The target was rare lipoprotein A from Enterobacterales, possibly a single domain of it.

Target sequence: MSAPAAAASGRFVVQVGAVSDQTRAQQYQQRLSQQFSVPGRVIQNGAVWRIQLGPFASKAEASALQQRLQTEAQLQSFIASAQ

Starting antibody Fv, with VH and VL each numbered sequentially: VH: EVQLQQSGPELVQPGASVKISCKTSGYTFTGDIMHWVKQSHGKSLEWIGGINPDDGETSYKQSFKDKATLTVDKSSSTAYMELNSLTSEDSAVYYCATLWVHYWGQGTLVTVSA VL: DILLTQSPAILSVSPGERVSFSCRASQSIGIGLHWFQQRINGSPRLLIEYADYRHSGIPSRFSGSGSGTDFTLTINSVESEDIADYYCQQLAGLRGTFGSGTKLEIK

Predicted starting complex, target first:
Amino acid sequence: MSAPAAAASGRFVVQVGAVSDQTRAQQYQQRLSQQFSVPGRVIQNGAVWRIQLGPFASKAEASALQQRLQTEAQLQSFIASAQ
Amino acid sequence: EVQLQQSGPELVQPGASVKISCKTSGYTFTGDIMHWVKQSHGKSLEWIGGINPDDGETSYKQSFKDKATLTVDKSSSTAYMELNSLTSEDSAVYYCATLWVHYWGQGTLVTVSA
Amino acid sequence: DILLTQSPAILSVSPGERVSFSCRASQSIGIGLHWFQQRINGSPRLLIEYADYRHSGIPSRFSGSGSGTDFTLTINSVESEDIADYYCQQLAGLRGTFGSGTKLEIK
Repeated sequence: MSAPAAAASGRFVVQVGAVSDQTRAQQYQQRLSQQFSVPGRVIQNGAVWRIQLGPFASKAEASALQQRLQTEAQLQSFIASAQ
Repeated sequence: EVQLQQSGPELVQPGASVKISCKTSGYTFTGDIMHWVKQSHGKSLEWIGGINPDDGETSYKQSFKDKATLTVDKSSSTAYMELNSLTSEDSAVYYCATLWVHYWGQGTLVTVSA
Repeated sequence: DILLTQSPAILSVSPGERVSFSCRASQSIGIGLHWFQQRINGSPRLLIEYADYRHSGIPSRFSGSGSGTDFTLTINSVESEDIADYYCQQLAGLRGTFGSGTKLEIK
């Protein structure tokens, strides 16, 4: 039925935002993870903290979350590699 | 540090094409969308389109769909925008921007002369 | 696509005055609105992200507010270095939109 959830097999993330403050990024990530019942993380790149949900094993799973973000929270996002 | 270095200014004739490059360093190129922005002299900023470097997916403002083509070269961490069928209305500074538009290139001036 | 309508087109104020810039979105965008400053011959500079968060290095006289469709950028006490064009901006996945801008003049 469902594919086994190998931790390293999450190849896709849904990036929902980026901010210049770690604490605010963590707060947004935690709120969204709770609301949508998905894991998430914040990743620093330069002076920017990217807010990501996932990882997901397939692009289809990431797309499904992306659609939920749009319809339920009016949040636009894009899908990227988990790396 | 994060850097976006754009190619130099272009002086071109009407009807020609130009390809602007945006070479990146200091971050993971495939980790964020590259956006392109037009600004004619004395005018407002205008979004042209965006490209996801990971899979090459693009989206364009409707008015630019037949004007601009966005591509990337992952091996050189470089994004490109090609503008075709140039007219004087295409004379502008063109910017690339990434990391949720926190980082901008220095701009590329394109001048279309009669 | 989202339309961002900025008003007024030009603000003319004396140094030290409080000014406010308006941006209205054609549909709700939550708090997903950002403000940029562009000085003459300069590249755009991020001021406020996500409606109300001041970007690192931006003076405290700048603040942002709003959500949904109505957003405001405020400069509490305008300084001469604030002469610039100001843009609101929204990102949506692969897409983006800028408002038409408001020019700030000091007089």

All structures and binding effects described here were predicted by computation, not measured.

## Candidate 1

The complex between the target and the VL Y50F, Y53F variant was predicted to hold about as tightly as that of the parent, the starting design. In CDR-L2, Y50 had hydrogen-bonded to the target's A18 backbone and Y53 to its D21. The phenylalanines lost those bonds but still lay against target V19, D21 and R24, suggesting that the rings mattered more than the hydroxyls. The parent stayed.

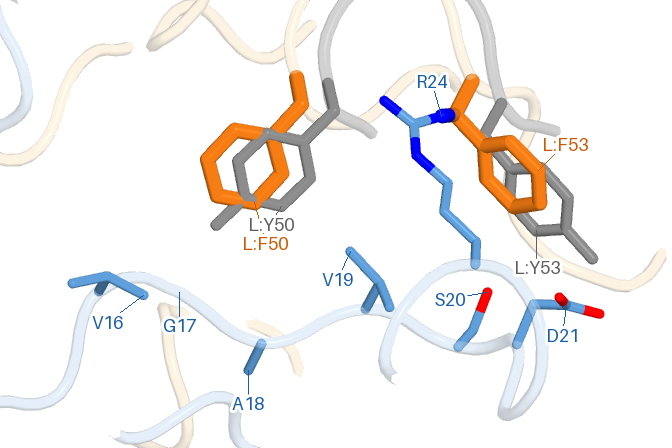
VL Y50F and Y53F near target A18, V19, D21 and R24, with old side chains gray, new ones orange and target residues blue. These views use one predicted model apiece and draw its polar contacts as dashes; the discussion ignores those that don't recur across predictions.

## Candidate 2

With VH G31L and D32N and VL G32D and L94K, the binder was predicted to bind more strongly. In CDR-H1, the backbone hydrogen bond at position 31 moved from target R50 to Q15, and the leucine rested against R50, adding nonpolar surface that glycine lacks. VH N32 loosened its contact with target F78, VL K94 only grazed the target, and VL D32 made no lasting contact. No edit could be credited alone, and all four entered the new parent.

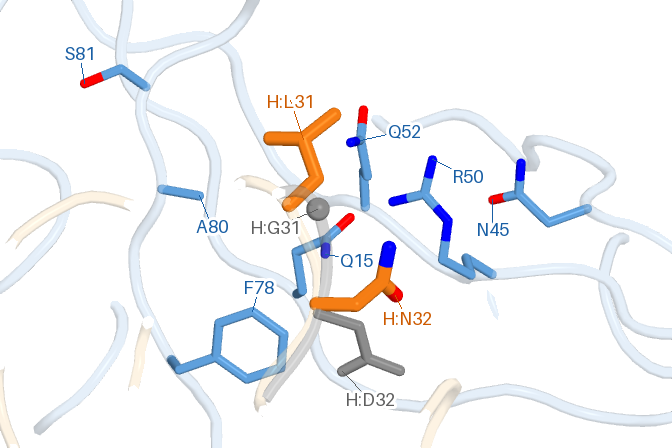
VH G31L and D32N near target Q15, R50 and F78.

## Candidate 3

Bearing VH V101S and VL L91P, the binder was again expected to bind more strongly. Neither old residue had steadily touched the target, and of the new ones only P91 brushed target Q76. Nearby in CDR-L3, K94 gained a backbone hydrogen bond to Q76 while A92 lost its contact there. Proline restricts the backbone, so the gain may have come from loop shape. Both edits were carried forward.

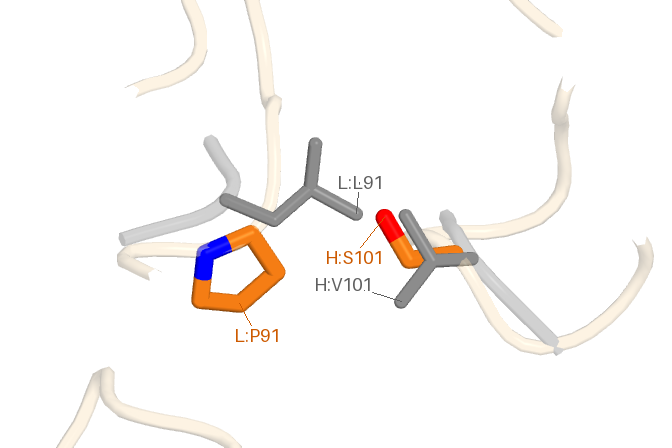
VL L91P and VH V101S, with no target residue close enough to be drawn.

## Candidate 4

The variant with VH N32D and L99G and VL H55A and K94L bound about as tightly as the parent in the model. VH D32 formed hydrogen bonds to target Q15 and N45 and a salt bridge to R50, while G99 gave up leucine's contacts with N45, V48 and R50. These changes may have cancelled. Contacts at the two VL positions were unchanged, and the parent stayed.

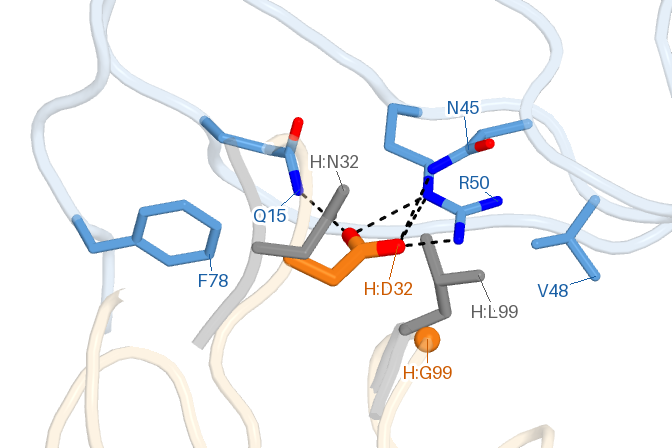
VH N32D and L99G near target Q15, N45, V48 and R50.

## Candidate 5

The variant with VH Y27R and N32S and VL Y50F and R95S seemed, by prediction, to bind less strongly. VH R27 lost the tyrosine's contact with target N45, as did the unedited VH L99, and S32 only skimmed F78. VL F50 lost its bond to target A18, while S95 kept the backbone bond to Q76. Since candidate 1 had tolerated Y50F, uncovering N45 was a plausible cause. The edits were dropped.

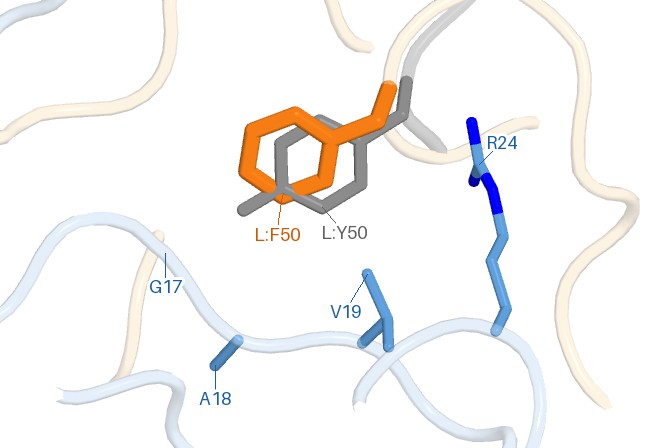
VL Y50F near target G17, A18, V19 and R24.

## Candidate 6

Bearing VH D54Y and H102G and VL S28H and Y53I, the binder was predicted to bind less strongly. In CDR-H2, Y54 spread across target F12 and I79 to S81 but lost aspartate's hydrogen bonds to S81. In CDR-H3, G102 left target A18 and V48 without the histidine's cover. VL I53 lost contact with target D21, and H28 remained marginal. The added aromatic surface apparently could not repay these losses, and the parent stayed.

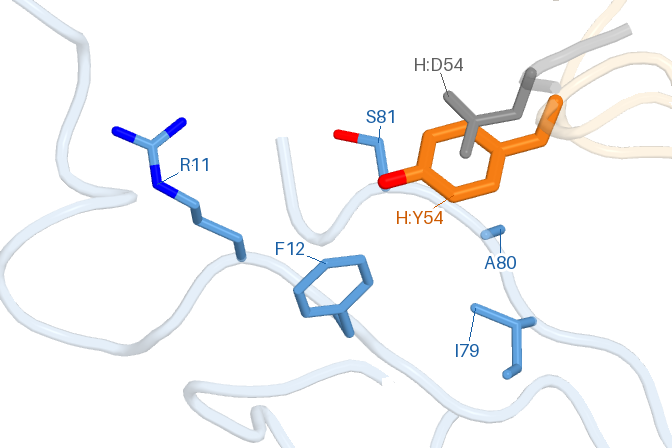
VH D54Y near target F12, I79, A80 and S81.

## Candidate 7

The complex with the VH N32M, W100I, Y103F and VL R95K variant was predicted to be far weaker. The model could not place this variant reliably, so its contacts were unknown. In the parent, VH W100 had covered target Q15 through A18, R50 and F78. Isoleucine cannot match that broad, flat ring, making W100I the leading suspect, though it was not isolated. Nothing was kept.

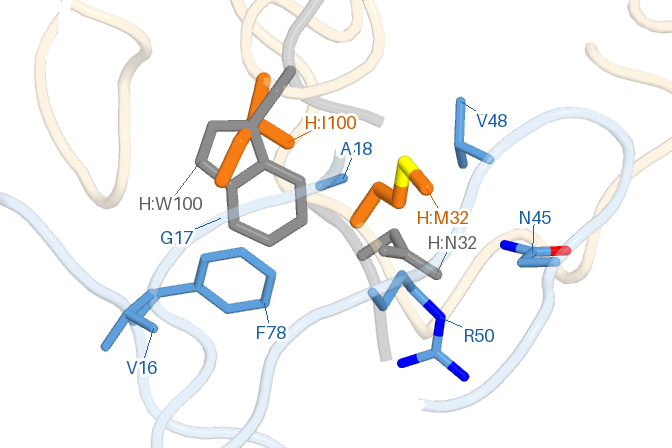
VH W100I and N32M near target V16, G17, A18, R50 and F78.

## Candidate 8

The variant with VH L31F, D55S and L99P and VL Q90N was computed to bind far less strongly. VH F31 made backbone bonds but lacked leucine's packing against target R50 and A80. S55 lost the salt bridge to target K59, P99 lost contact altogether, and VL N90 no longer brushed Q76. Glycine at VH 99 had been tolerated in candidate 4, so proline may also have distorted CDR-H3. The parent stayed.

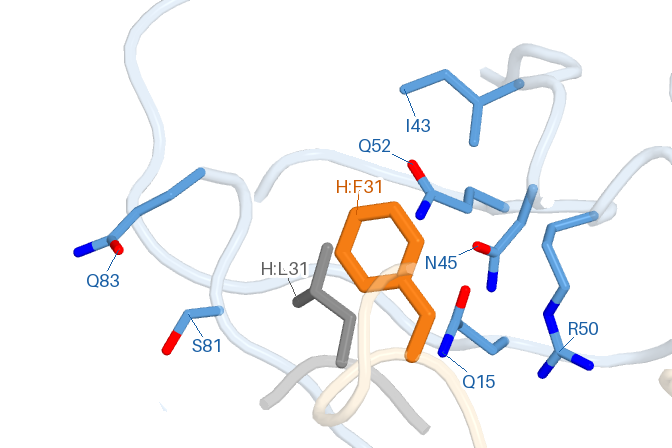
VH L31F near target Q15, R50 and Q52.

## Candidate 9

Bearing VH L31I, N52L and L99N and VL Y53V, the binder was expected to bind far less strongly, and its position on the target was uncertain. Leucine could not supply VH N52's side-chain hydrogen bond to the target's I79 backbone, and N99 put a polar group where leucine had met target V48. Either might have contributed, as might the branched residues at VH 31 and VL 53. All were discarded.

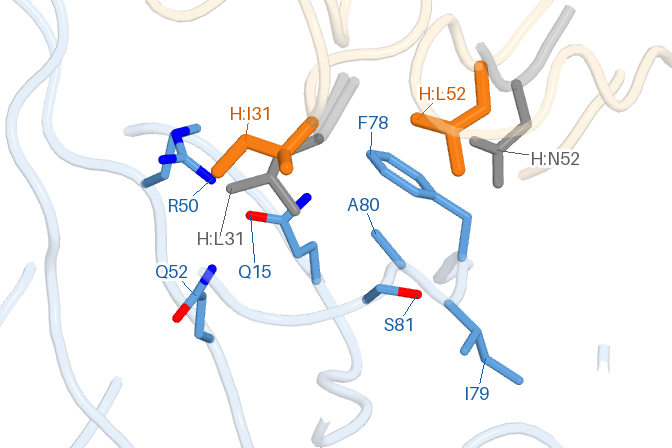
VH L31I and N52L near target R50, F78 and I79, with the variant laid onto the parent's pose.

## Candidate 10

The complex with the VH Y103R, VL D52S variant was predicted to be less tight. Y103 had hydrogen-bonded to the target's A47 backbone and lain against V48, whereas arginine only grazed A47. VH L99 also slipped from target N45 and R50, and VL S52 lost aspartate's salt bridge to R24. A flexible, charged side chain probably suited the small nonpolar A47 and V48 poorly. The parent stayed.

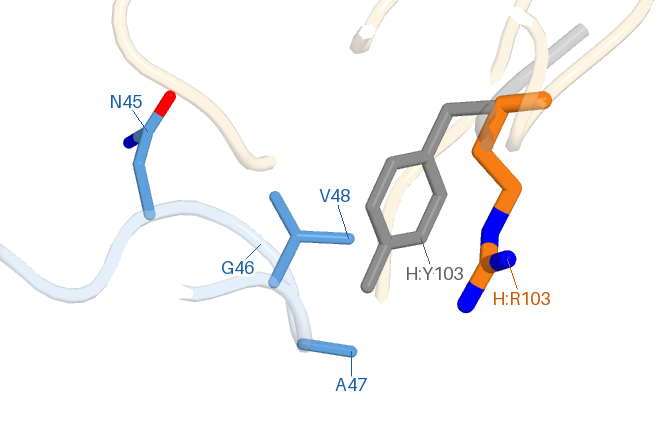
VH Y103R near target G46, A47 and V48.

## Candidate 11

VL D52S alone gave a variant predicted to bind more strongly. The salt bridge to target R24 disappeared, serine made no steady contact, and VL Y53 let go of target D21. These contacts did not explain the gain, although exposed salt bridges often contribute little. The result pointed to VH Y103R as the liability in candidate 10. D52S was carried forward.

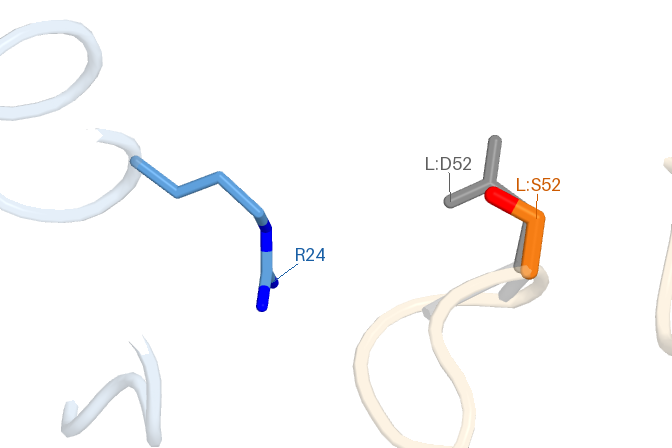
VL D52S beside target R24.

## Candidate 12

Bearing VH T28I, L31G, I33G and Y103F, the binder was modelled as binding less strongly. I28 still engaged target N45, but G31 lost the packing against R50 and A80, and G33 largely uncovered F78. F103 kept target V48 without the hydrogen bond to A47. Losing two aliphatic side chains and a hydroxyl together probably thinned the interface too much, and the parent stayed.

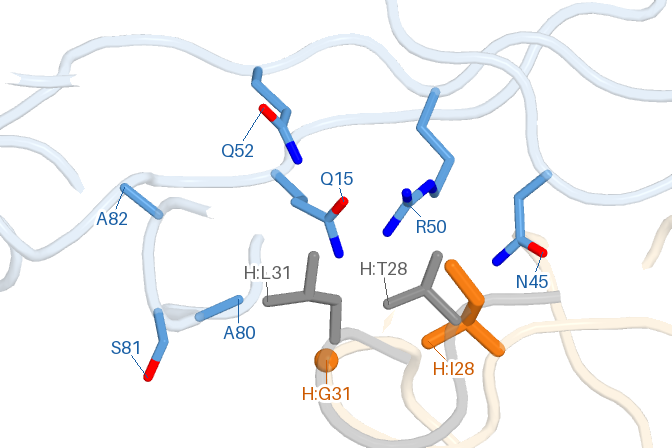
VH L31G and T28I near target Q15, N45, R50 and A80.

## Candidate 13

The complex with the VH L31D, N32D variant was predicted to be about as tight as the parent's. D31 formed a salt bridge with target R50 and a hydrogen bond to Q83, and D32 bonded to Q15 and N45. However, VH N52 and D54 lost their bonds to the target backbone at I79 and S81. Gains in CDR-H1 seemed offset in CDR-H2, and neither edit was kept.

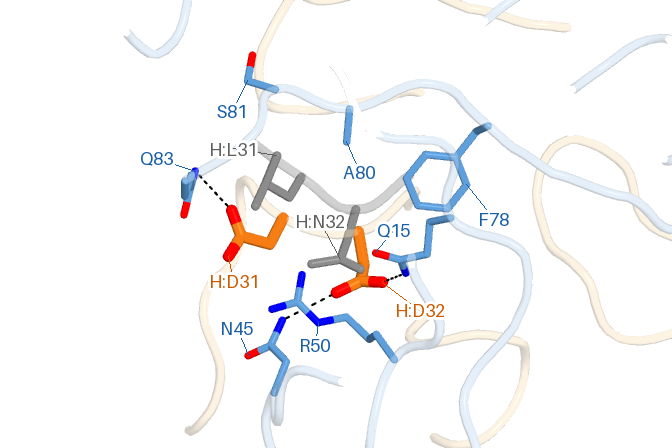
VH L31D and N32D near target Q15, N45, R50 and Q83.

## Candidate 14

The variant with VH Y103E and VL Y50N, H55Y and G93M was expected to bind less strongly. VH E103 lost the hold on target A47 and V48, and VL N50 lost that on A18 and V19. VL Y55 gained contact with target S20, and M93 with Q76 and F78. Removing two tyrosine rings from nonpolar patches may have cost the most, though the additions were not necessarily helpful. The parent stayed.

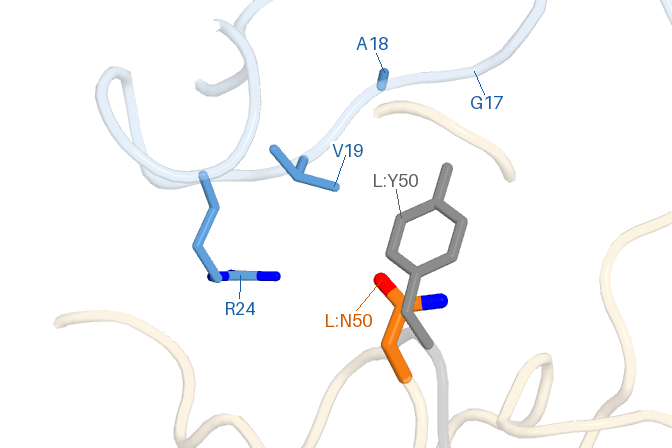
VL Y50N near target A18, V19 and R24.

## Candidate 15

Bearing only VL G93N, the binder was predicted to bind less strongly. Where glycine had scarcely reached the target, asparagine bonded to the Q76 backbone and lay against Q76, S77 and F78, but VL K94 lost its own backbone bond to Q76. CDR-L3 may need glycine's small size or flexibility here, which would also fit G93M in candidate 14. The edit was dropped.

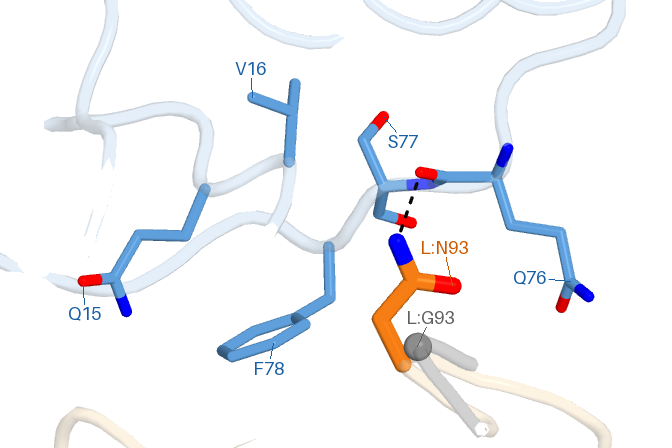
VL G93N near target Q76, S77 and F78.

## Candidate 16

The complex with the VH L31G, N32D, N52D and VL R95L variant was computed to be about as tight as the parent's. VH G31 lost leucine's packing, but D32 bonded to target Q15 and N45 and paired with R50. VH D52 lost the bond to the target's I79 backbone, and D54 its bonds to S81. VL L95 kept the backbone bond to Q76. The acid beside R50 may have compensated for the losses. The parent stayed.

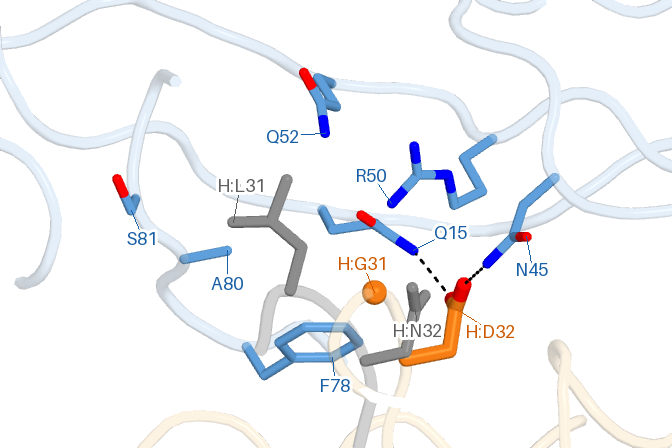
VH L31G and N32D near target Q15, N45 and R50.

## Candidate 17

The VL E49N variant was predicted to bind far less strongly. This framework glutamate had lain against target V19 and S20, hydrogen-bonded to both the backbone and side chain of S20, and formed a salt bridge with R24. The shorter, neutral asparagine hardly reached the patch, and VL Y50 lost its packing against target A18. Length and charge probably both mattered. The edit was dropped.

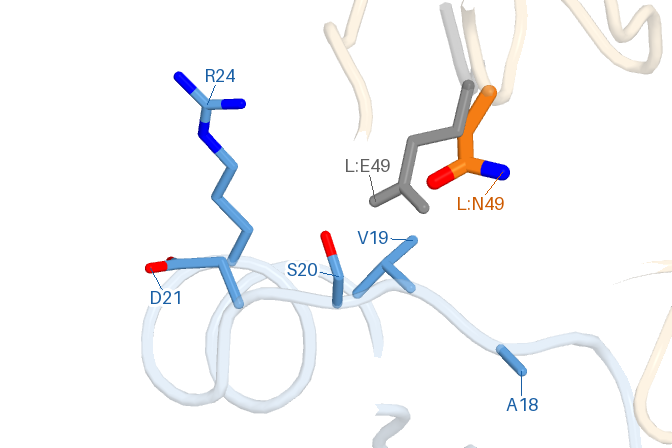
VL E49N near target V19, S20 and R24.

## The final design

Candidate 11 was the best overall, predicted to bind far more strongly than the start and with a confidently modelled interface. It carried VH G31L, D32N and V101S and VL G32D, D52S, L91P and L94K.

Final sequence: VH: EVQLQQSGPELVQPGASVKISCKTSGYTFTLNIMHWVKQSHGKSLEWIGGINPDDGETSYKQSFKDKATLTVDKSSSTAYMELNSLTSEDSAVYYCATLWSHYWGQGTLVTVSA VL: DILLTQSPAILSVSPGERVSFSCRASQSIGIDLHWFQQRINGSPRLLIEYASYRHSGIPSRFSGSGSGTDFTLTINSVESEDIADYYCQQPAGKRGTFGSGTKLEIK

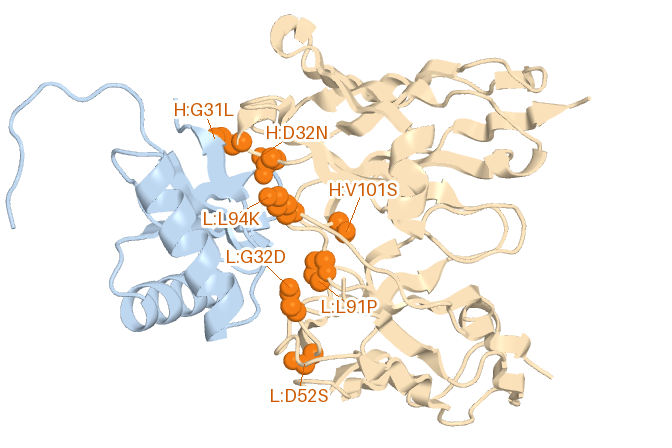
The whole final complex, with the target pale blue, the binder pale orange and side chains that differ from the start as orange spheres.

## What the predictions favored

The clearest preferences came from single edits in VL: glutamate at 49 to engage target S20 and R24, glycine at 93 near Q76, and serine over aspartate at 52. Comparing candidates also favored tyrosine over arginine at VH 103, against target A47 and V48.

Grouped edits gave less certain support to a broad aromatic at VH 100 over the target's Q15 to A18 strand and F78, and to a ring at VL 50 against V19. They also favored keeping VH Y27 by target N45, I33 by F78 and H102 by V48, along with polar or acidic residues at VH 52, 54 and 55 facing I79, S81 and K59. Target R50 accepted either leucine at VH 31 or a nearby aspartate. At VL 94 and 95, which bonded through their backbones, side chains appeared to matter less.

The predictions argued against shortening and neutralizing VL E49, filling VL 93 or putting a charge at VH 103, and more tentatively against shrinking VH W100 or placing proline at VH 99. Added contacts alone did not reliably improve predicted binding, particularly when a neighboring residue lost its own.